Client: The target is the sulfur carrier protein ThiS from Nitrospiraceae: MHGRNTLAIAFLSIRMKIVVNGEHREAEEPLTVAQLLETLHLRSEQVAVEINLKILDRGEFLNWNLQDGDKVEILSFIGGGSPT

The starting minibinder is: MKKLYPIKVTVKGKDYYHPTEAPNPEAIIEISIEFLKIKRDLRKGIKKNYAGKFKKQYEFLEKILKQ

A model of the two together, with the target as the first chain:
Amino acid sequence: MHGRNTLAIAFLSIRMKIVVNGEHREAEEPLTVAQLLETLHLRSEQVAVEINLKILDRGEFLNWNLQDGDKVEILSFIGGGSPT
Amino acid sequence: MKKLYPIKVTVKGKDYYHPTEAPNPEAIIEISIEFLKIKRDLRKGIKKNYAGKFKKQYEFLEKILKQ
């Protein structure tokens, strides 16, 4: 982004601020939950996600658009190794 | 046959792992959702008596959310 052309770019891009696991992040809209997970290198089949106190079904990840001010909590699991 | 699926919980920029056993990934997802519900309750200041099934998960979350 260059300052002299900021007005035209601002009409085409919307920046948002979200909180993920207690840490602030900036992103451009649109951003889906699936895209956020990809950015974090997380597999959708290995996570549980809460947005603004609502726990999402995995089927909602692809079409859920994050919004400015959203608070996201993500838990992930690892492995499936030997029983012990 | 159960397998080990450590669940990662991030609090104040630190990662904590809870050793969790489940027979398959679908079962561990259900447990992870219960973890989120407990974490949500604690963040809201809701205190419940978790006896039995999720007592260890509640104690784990309560400890790491305090500090």
């Amino acid at each position: 982004m260059h300052g002299r052309n900021t007005l035209a770019i601002a009409f085409l891009s919307i920046r948002m601020k979200i909180v993920v696991n207690g840490e602030h992040r900036e992103a451009e809209e649109p951003l889906t939950v699936a895209q956020l997970l990809e950015t974090l290198h997380l597999r959708s089949e290995q996570v549980a996600v809460e947005i603004n106190l609502k726990i999402l079904d995995r089927g909602e990840f692809l079409n859920w658009n994050l919004q400015d001010g959203d608070k996201v909590e993500i838990l992930s699991f690892i492995g499936g190794g030997s029983p012990t | 046959m159960k397998k080990l699926y450590p669940i990662k919980v991030t609090v104040k920029g630190k990662d904590y792992y809870h050793p969790t056993e489940a027979p398959n990934p679908e079962a561990i997802i259900e447990i992870s959702i219960e973890f989120l519900k407990i974490k949500r309750d604690l963040r809201k200041g809701i205190k419940k008596n978790y006896a039995g099934k999720f007592k260890k998960q509640y104690e784990f979350l309560e400890k790491i959310l305090k500090q």

Consultant: All structures and binding outcomes here are computed predictions, not measurements.

Client: The first variant is I28W. In the binder's first helix, I28 rests against target F77. Tell me whether the replacement leaves predicted binding better or worse.

Consultant: Far worse, so the starting design remains our template, the best design so far. W28 keeps F77 and also reaches target Q46, V47 and S76, but binder Y5 loses target G80. The large ring probably disturbs the fit around it.

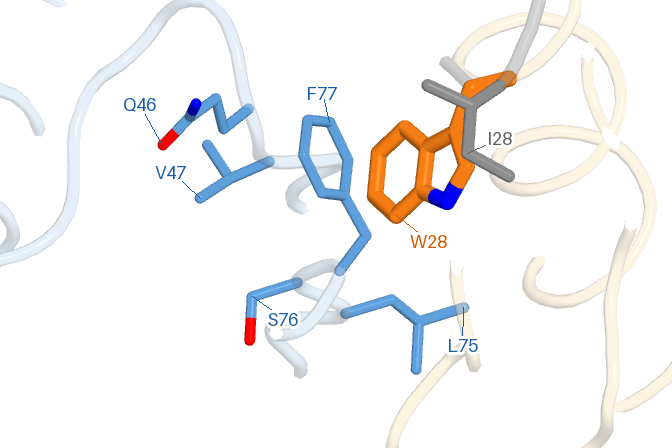
I28W beside target Q46, V47, S76 and F77, with the old side chain gray, the new one orange and target residues blue. Each close-up shows one of several predicted models, with close polar atoms joined by dashes; the text counts only contacts that most of the models share.

Client: V9, in the binder's first strand, touches target L75. Is predicted binding lower or higher after V9W?

Consultant: Much lower. W9 still touches only L75, while contacts shift along the binder's helix. A space suited to valine may be too tight for tryptophan.

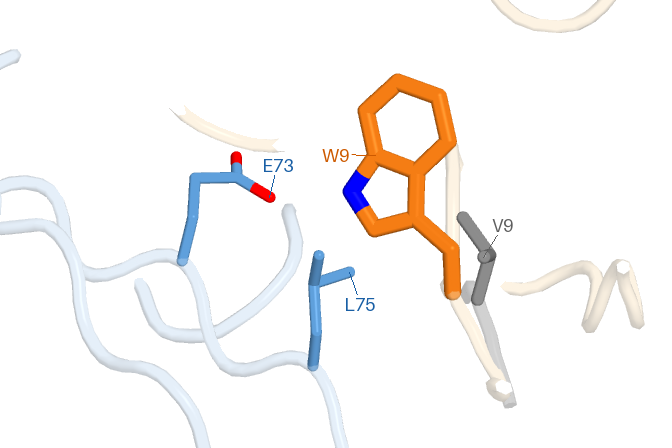
V9W with target E73 and L75.

Client: Binder L36, in the first helix, nestles among target A48, V49, E50, I55, E73 and L75. True or false: with L36F, the binder is expected to bind less well than the template.

Consultant: True. F36 meets the same six residues, but its neighbors rearrange: binder K37 loses target I55, and the salt bridge to target E50 passes from binder R43 to R40. A flat, rigid ring seems to suit this site less well than leucine.

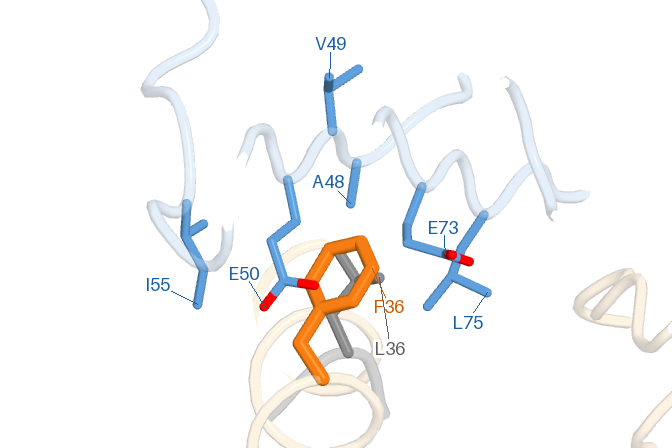
L36F among target A48, V49, E50, I55, E73 and L75.

Client: Next door, binder F35 lies against target L75. Does F35M weaken the interaction?

Consultant: No, the predicted interaction tightens, and F35M enters the template. M35 only grazes L75, but binder I29 gains contact with target Q46 and V47. Perhaps the slimmer, flexible side chain lets the helix settle more comfortably.

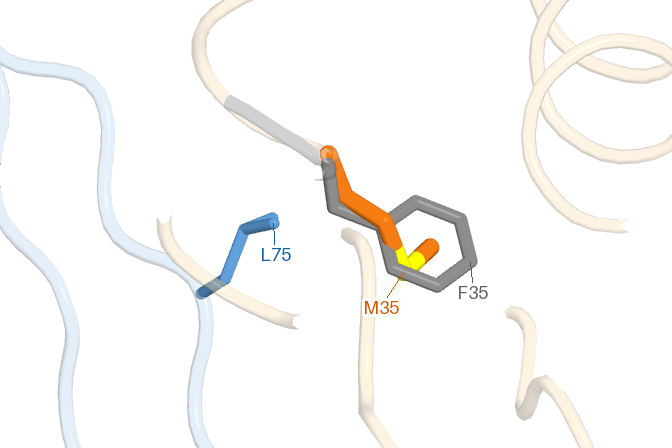
F35M beside target L75.

Client: E21, in the binder's second strand, has no consistent target contact. I'm tempted to drop E21N from the panel. Would that mean missing a better binder?

Consultant: No, drop it; predicted binding declines. N21 finds no steady partner on the target either. The replacement removes a negative charge, but the contacts don't explain the result.

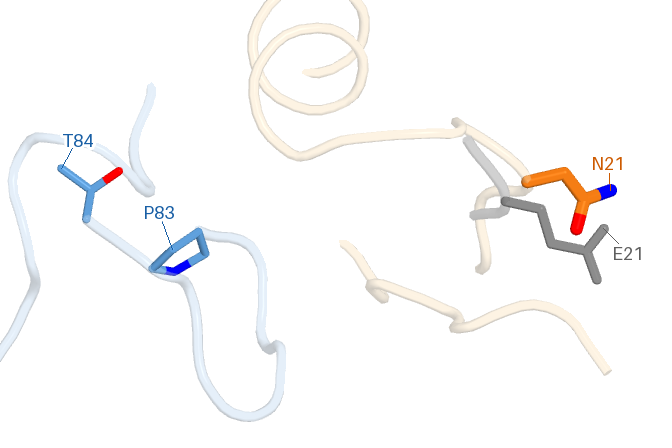
E21N with target P83 and T84.

Client: Back to binder L36, in its patch around target A48, I55 and L75. Should L36M go into the affinity-maturation round?

Consultant: No; it is predicted to undermine binding. M36 keeps all of leucine's partners and adds target I74, yet binder I29 loses target Q46 and V47, and binder P25 loses target F77. The longer, unbranched chain may seat the helix differently, at a cost farther along.

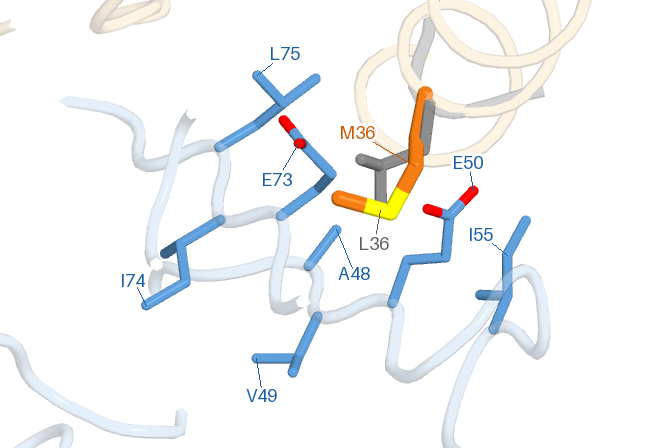
L36M among target A48, V49, E50, I55, E73, I74 and L75.

Client: Y17, in the binder's second strand, leans on target I78. Tell me whether Y17I binds better or worse than the template.

Consultant: Worse, by prediction. I17 hardly reaches I78, and binder P25 loses target F77. Isoleucine is hydrophobic, but it probably lacks the reach of the tyrosine ring.

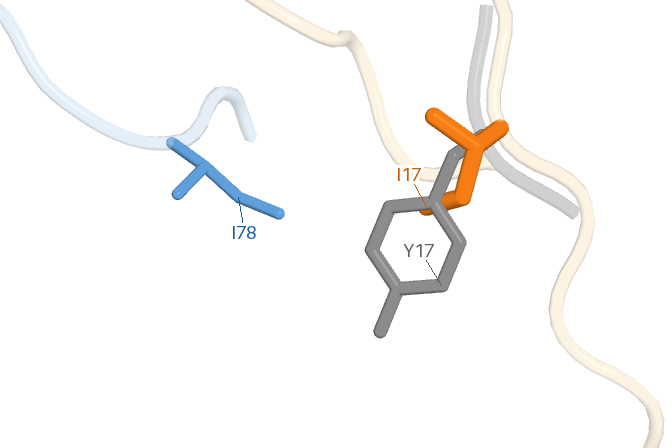
Y17I beside target I78.

Client: P6, in the binder's first strand, touches target I78 and shares a backbone hydrogen bond with it. Is binding lower or higher after P6E?

Consultant: Predicted binding is higher, so P6E joins F35M in the template. E6 keeps both interactions with I78. Binder K2 gains a backbone hydrogen bond with target T84, although some contacts go, including binder R43's salt bridge to target E50. Proline has a constrained backbone and no amide hydrogen, so removing it may help the strand lie along the target. Nothing here shows that glutamate's charge matters.

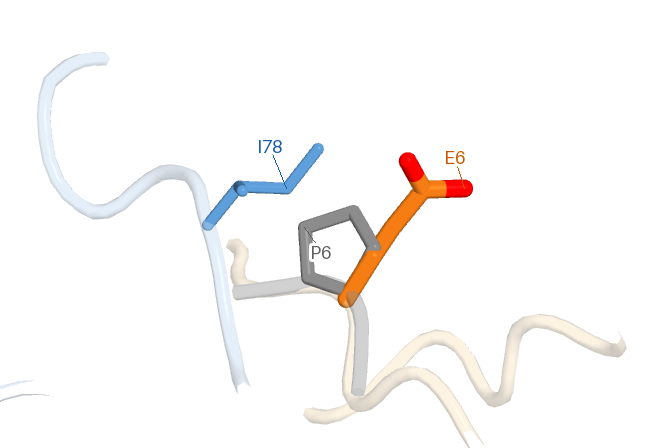
P6E beside target I78.

Client: S32, in the binder's first helix, just brushes target A48 and L75. True or false: with S32Y, the binder no longer binds as well as the template.

Consultant: True, it is predicted to bind far less well. The variant has no reliable modelled arrangement on the target, so I can't describe new contacts. Tyrosine may simply be too large for the gap between helix and target.

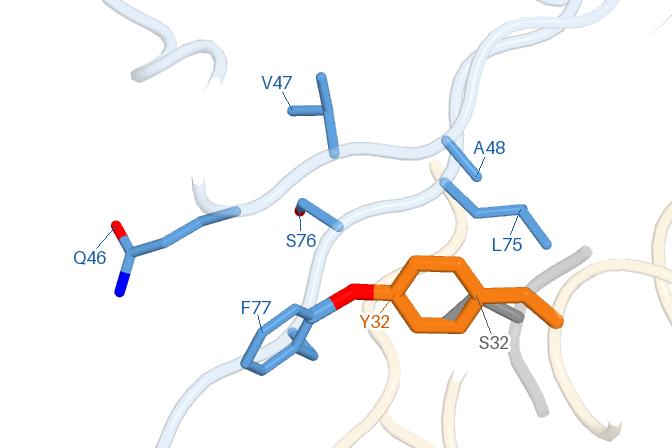
S32Y with target Q46, V47, A48, L75, S76 and F77.

Client: Y5, in the binder's first strand, lies across target F77, G79 and G80. Does Y5S weaken the interaction?

Consultant: Yes, the predicted interaction weakens greatly. S5 holds no steady target contact, and binder K2 and K3 lose their hold on target T84 and G80. Glycines leave their backbone exposed for a flat ring to cover, so tyrosine likely anchors this end of the strand in a way serine cannot.

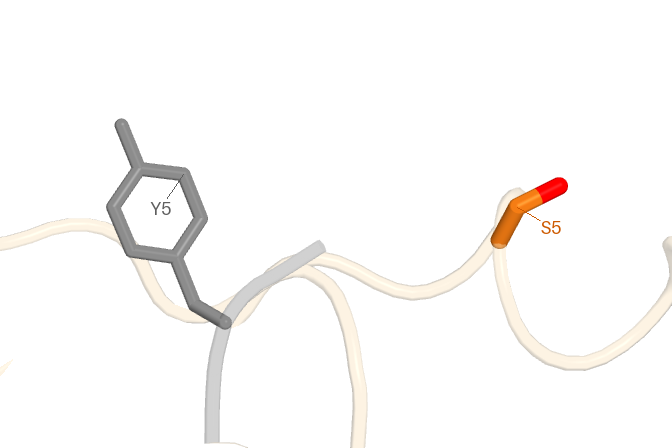
Y5S, with the old binder laid onto the new pose and no target residue close enough to be drawn.

Client: E21N comes up again, on a template where binder E21 now touches target T84. Would dropping it mean missing a better binder?

Consultant: No, drop it; expected binding falls sharply. N21 loses T84, and the binder's K2, K3 and P25 also lose target contacts. Glutamate may help hold the target's tail, but this replacement also hurts the earlier template, which lacks that contact, so the explanation is partial at best.

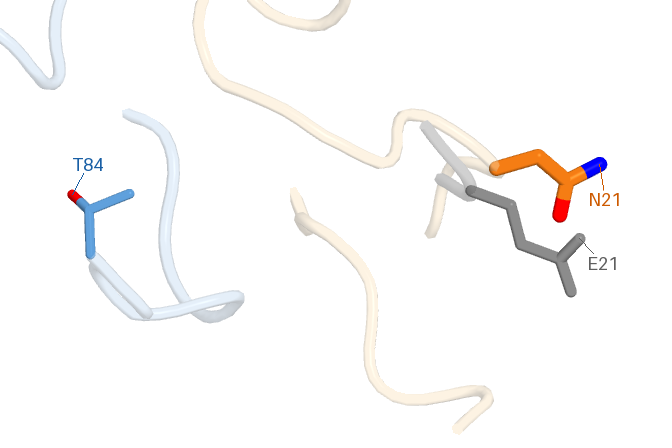
E21N beside target T84.

Client: Binder S32 still only skims target A48 and L75. Should S32V go into the affinity-maturation round?

Consultant: Yes; it is predicted to boost binding, and the template now carries it with P6E and F35M. V32 sits against target L75 and F77. Elsewhere, binder K12 gains a backbone hydrogen bond with target N21, and binder Y17 regains target I78, though binder P25 and I33 lose contacts. Valine plausibly fills a small hydrophobic gap that serine leaves open and tyrosine overfills.

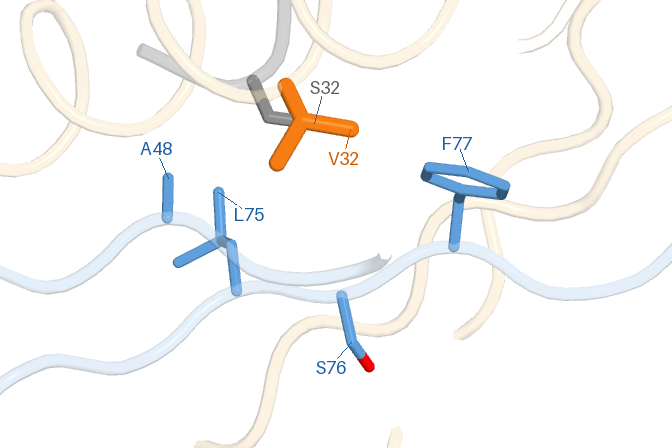
S32V with target A48, L75, S76 and F77.

Client: K44, late in the binder's first helix, makes only glancing contact with target L53. Tell me whether K44F leaves binding better or worse.

Consultant: Neither; predicted binding looks about equal, and the template keeps K44. F44 does settle against L53, while binder Y17 loses target I78. The changes may offset each other, or a contact at the rim may be worth little.

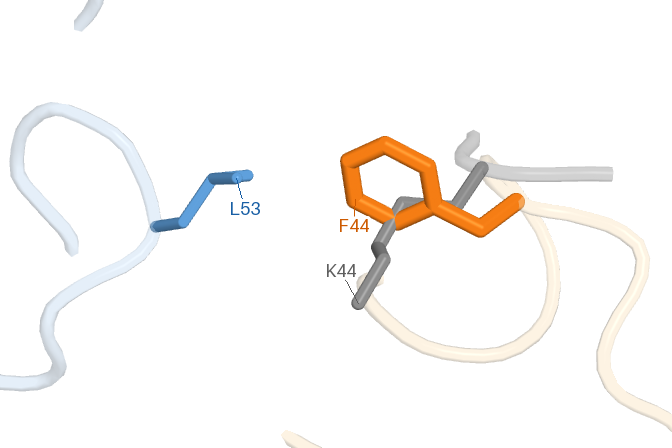
K44F beside target L53.

Client: Binder L36 touches the acidic target residues E50 and E73 as well as its hydrophobic partners. Is binding lower or higher after L36R?

Consultant: Much lower, in the prediction. R36 forms salt bridges with both, but loses target V49, and binder K12 loses its bond to target N21. Burying a charge among target A48, I55 and L75 probably costs more than the bridges repay, especially as binder K39 and R43 already pair with those glutamates.

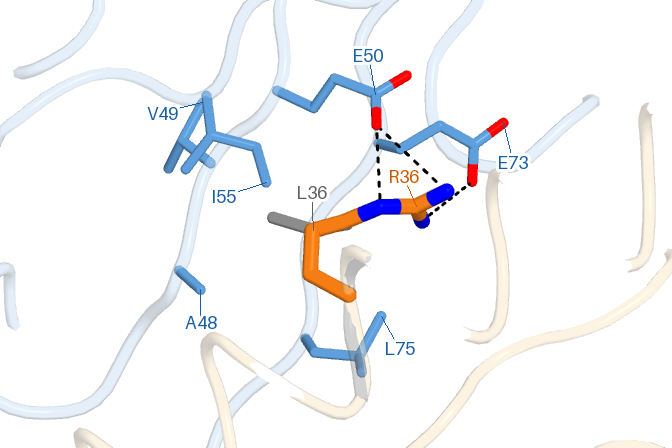
L36R among target A48, V49, E50, I55, E73 and L75.

Client: K3, early in the binder's first strand, touches target G80. True or false: with K3N, the binder no longer binds as well as the template.

Consultant: False; it is expected to bind about as well, and K3 stays. N3 still touches G80, although binder K2 and L4 lose hydrogen bonds to target T84 and S82. That suggests these bonds near the target's tip contribute little.

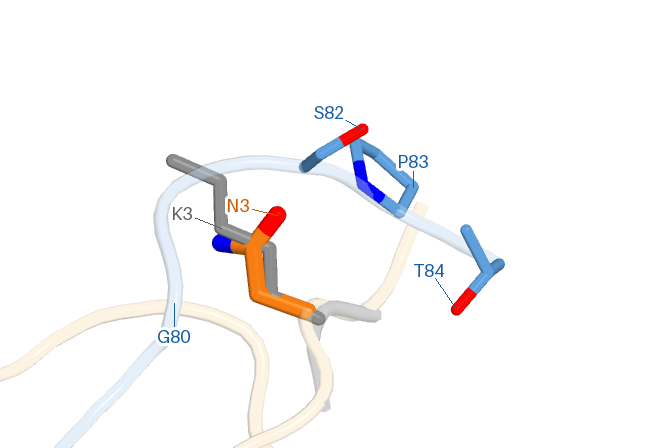
K3N with target G80, S82, P83 and T84.

Client: K12, in a binder loop, shares a backbone hydrogen bond with target N21. Does K12L weaken the interaction?

Consultant: No, the modelled interaction is essentially unaffected, and the template is unchanged. L12 keeps the bond and adds a contact with target G22. Since the bond runs through the backbone, the side chain probably matters little.

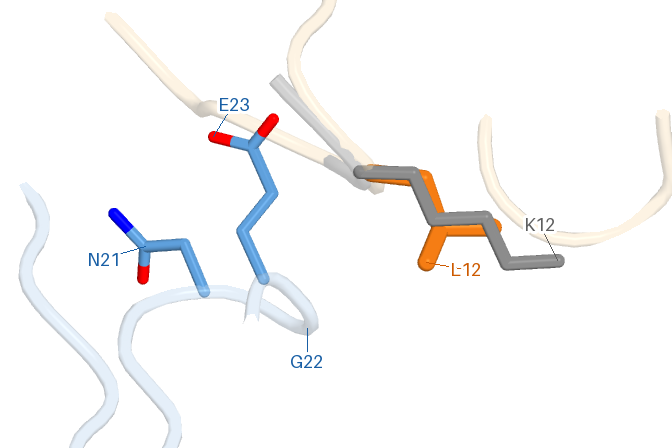
K12L with target N21, G22 and E23.

Client: Which design is best overall?

Consultant: The one carrying P6E, S32V and F35M, which is predicted to bind far better than the start: MKKLYEIKVTVKGKDYYHPTEAPNPEAIIEIVIEMLKIKRDLRKGIKKNYAGKFKKQYEFLEKILKQ

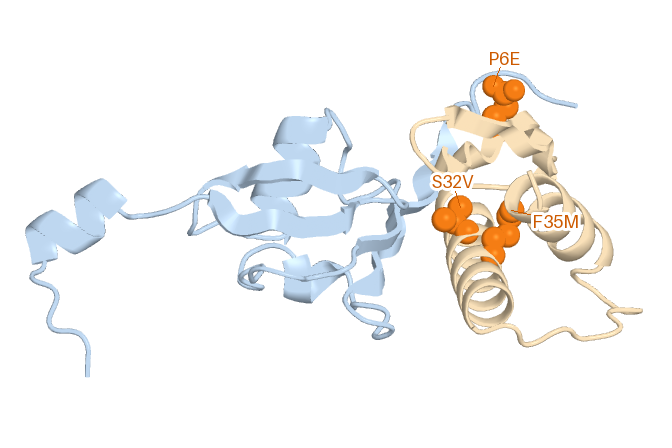
The final complex, with the target pale blue, the binder pale orange and the side chains that differ from the start as orange spheres.

Client: So what does this target want from a binder?

Consultant: The predictions favor a strand and a helix working together. The binder's first strand makes backbone hydrogen bonds with target S76, I78 and G80, and does better with glutamate than proline at position 6. Tyrosine is favored at binder position 5, over target F77, G79 and G80, and at position 17, against target I78. Glutamate beats asparagine at binder position 21, for reasons that remain unclear.

The helix covers the target's hydrophobic face around A48, I55, L75 and F77. Here the predictions favor nonpolar binder side chains of modest size: isoleucine at 28, valine at 32, methionine at 35 and leucine at 36, with valine at 9 on the strand alongside. At the edge, binder K39 and R43 supply positive charges for target E73 and E50, though no variant tests them.

The things to avoid, by these predictions, are bulky rings at binder positions 9, 28, 32 and 36, methionine or arginine in place of L36, and trimming either of those tyrosines. The replacements at binder positions 3, 12 and 44 make little difference. A side chain that fits its space is favored over one that merely touches more of the target.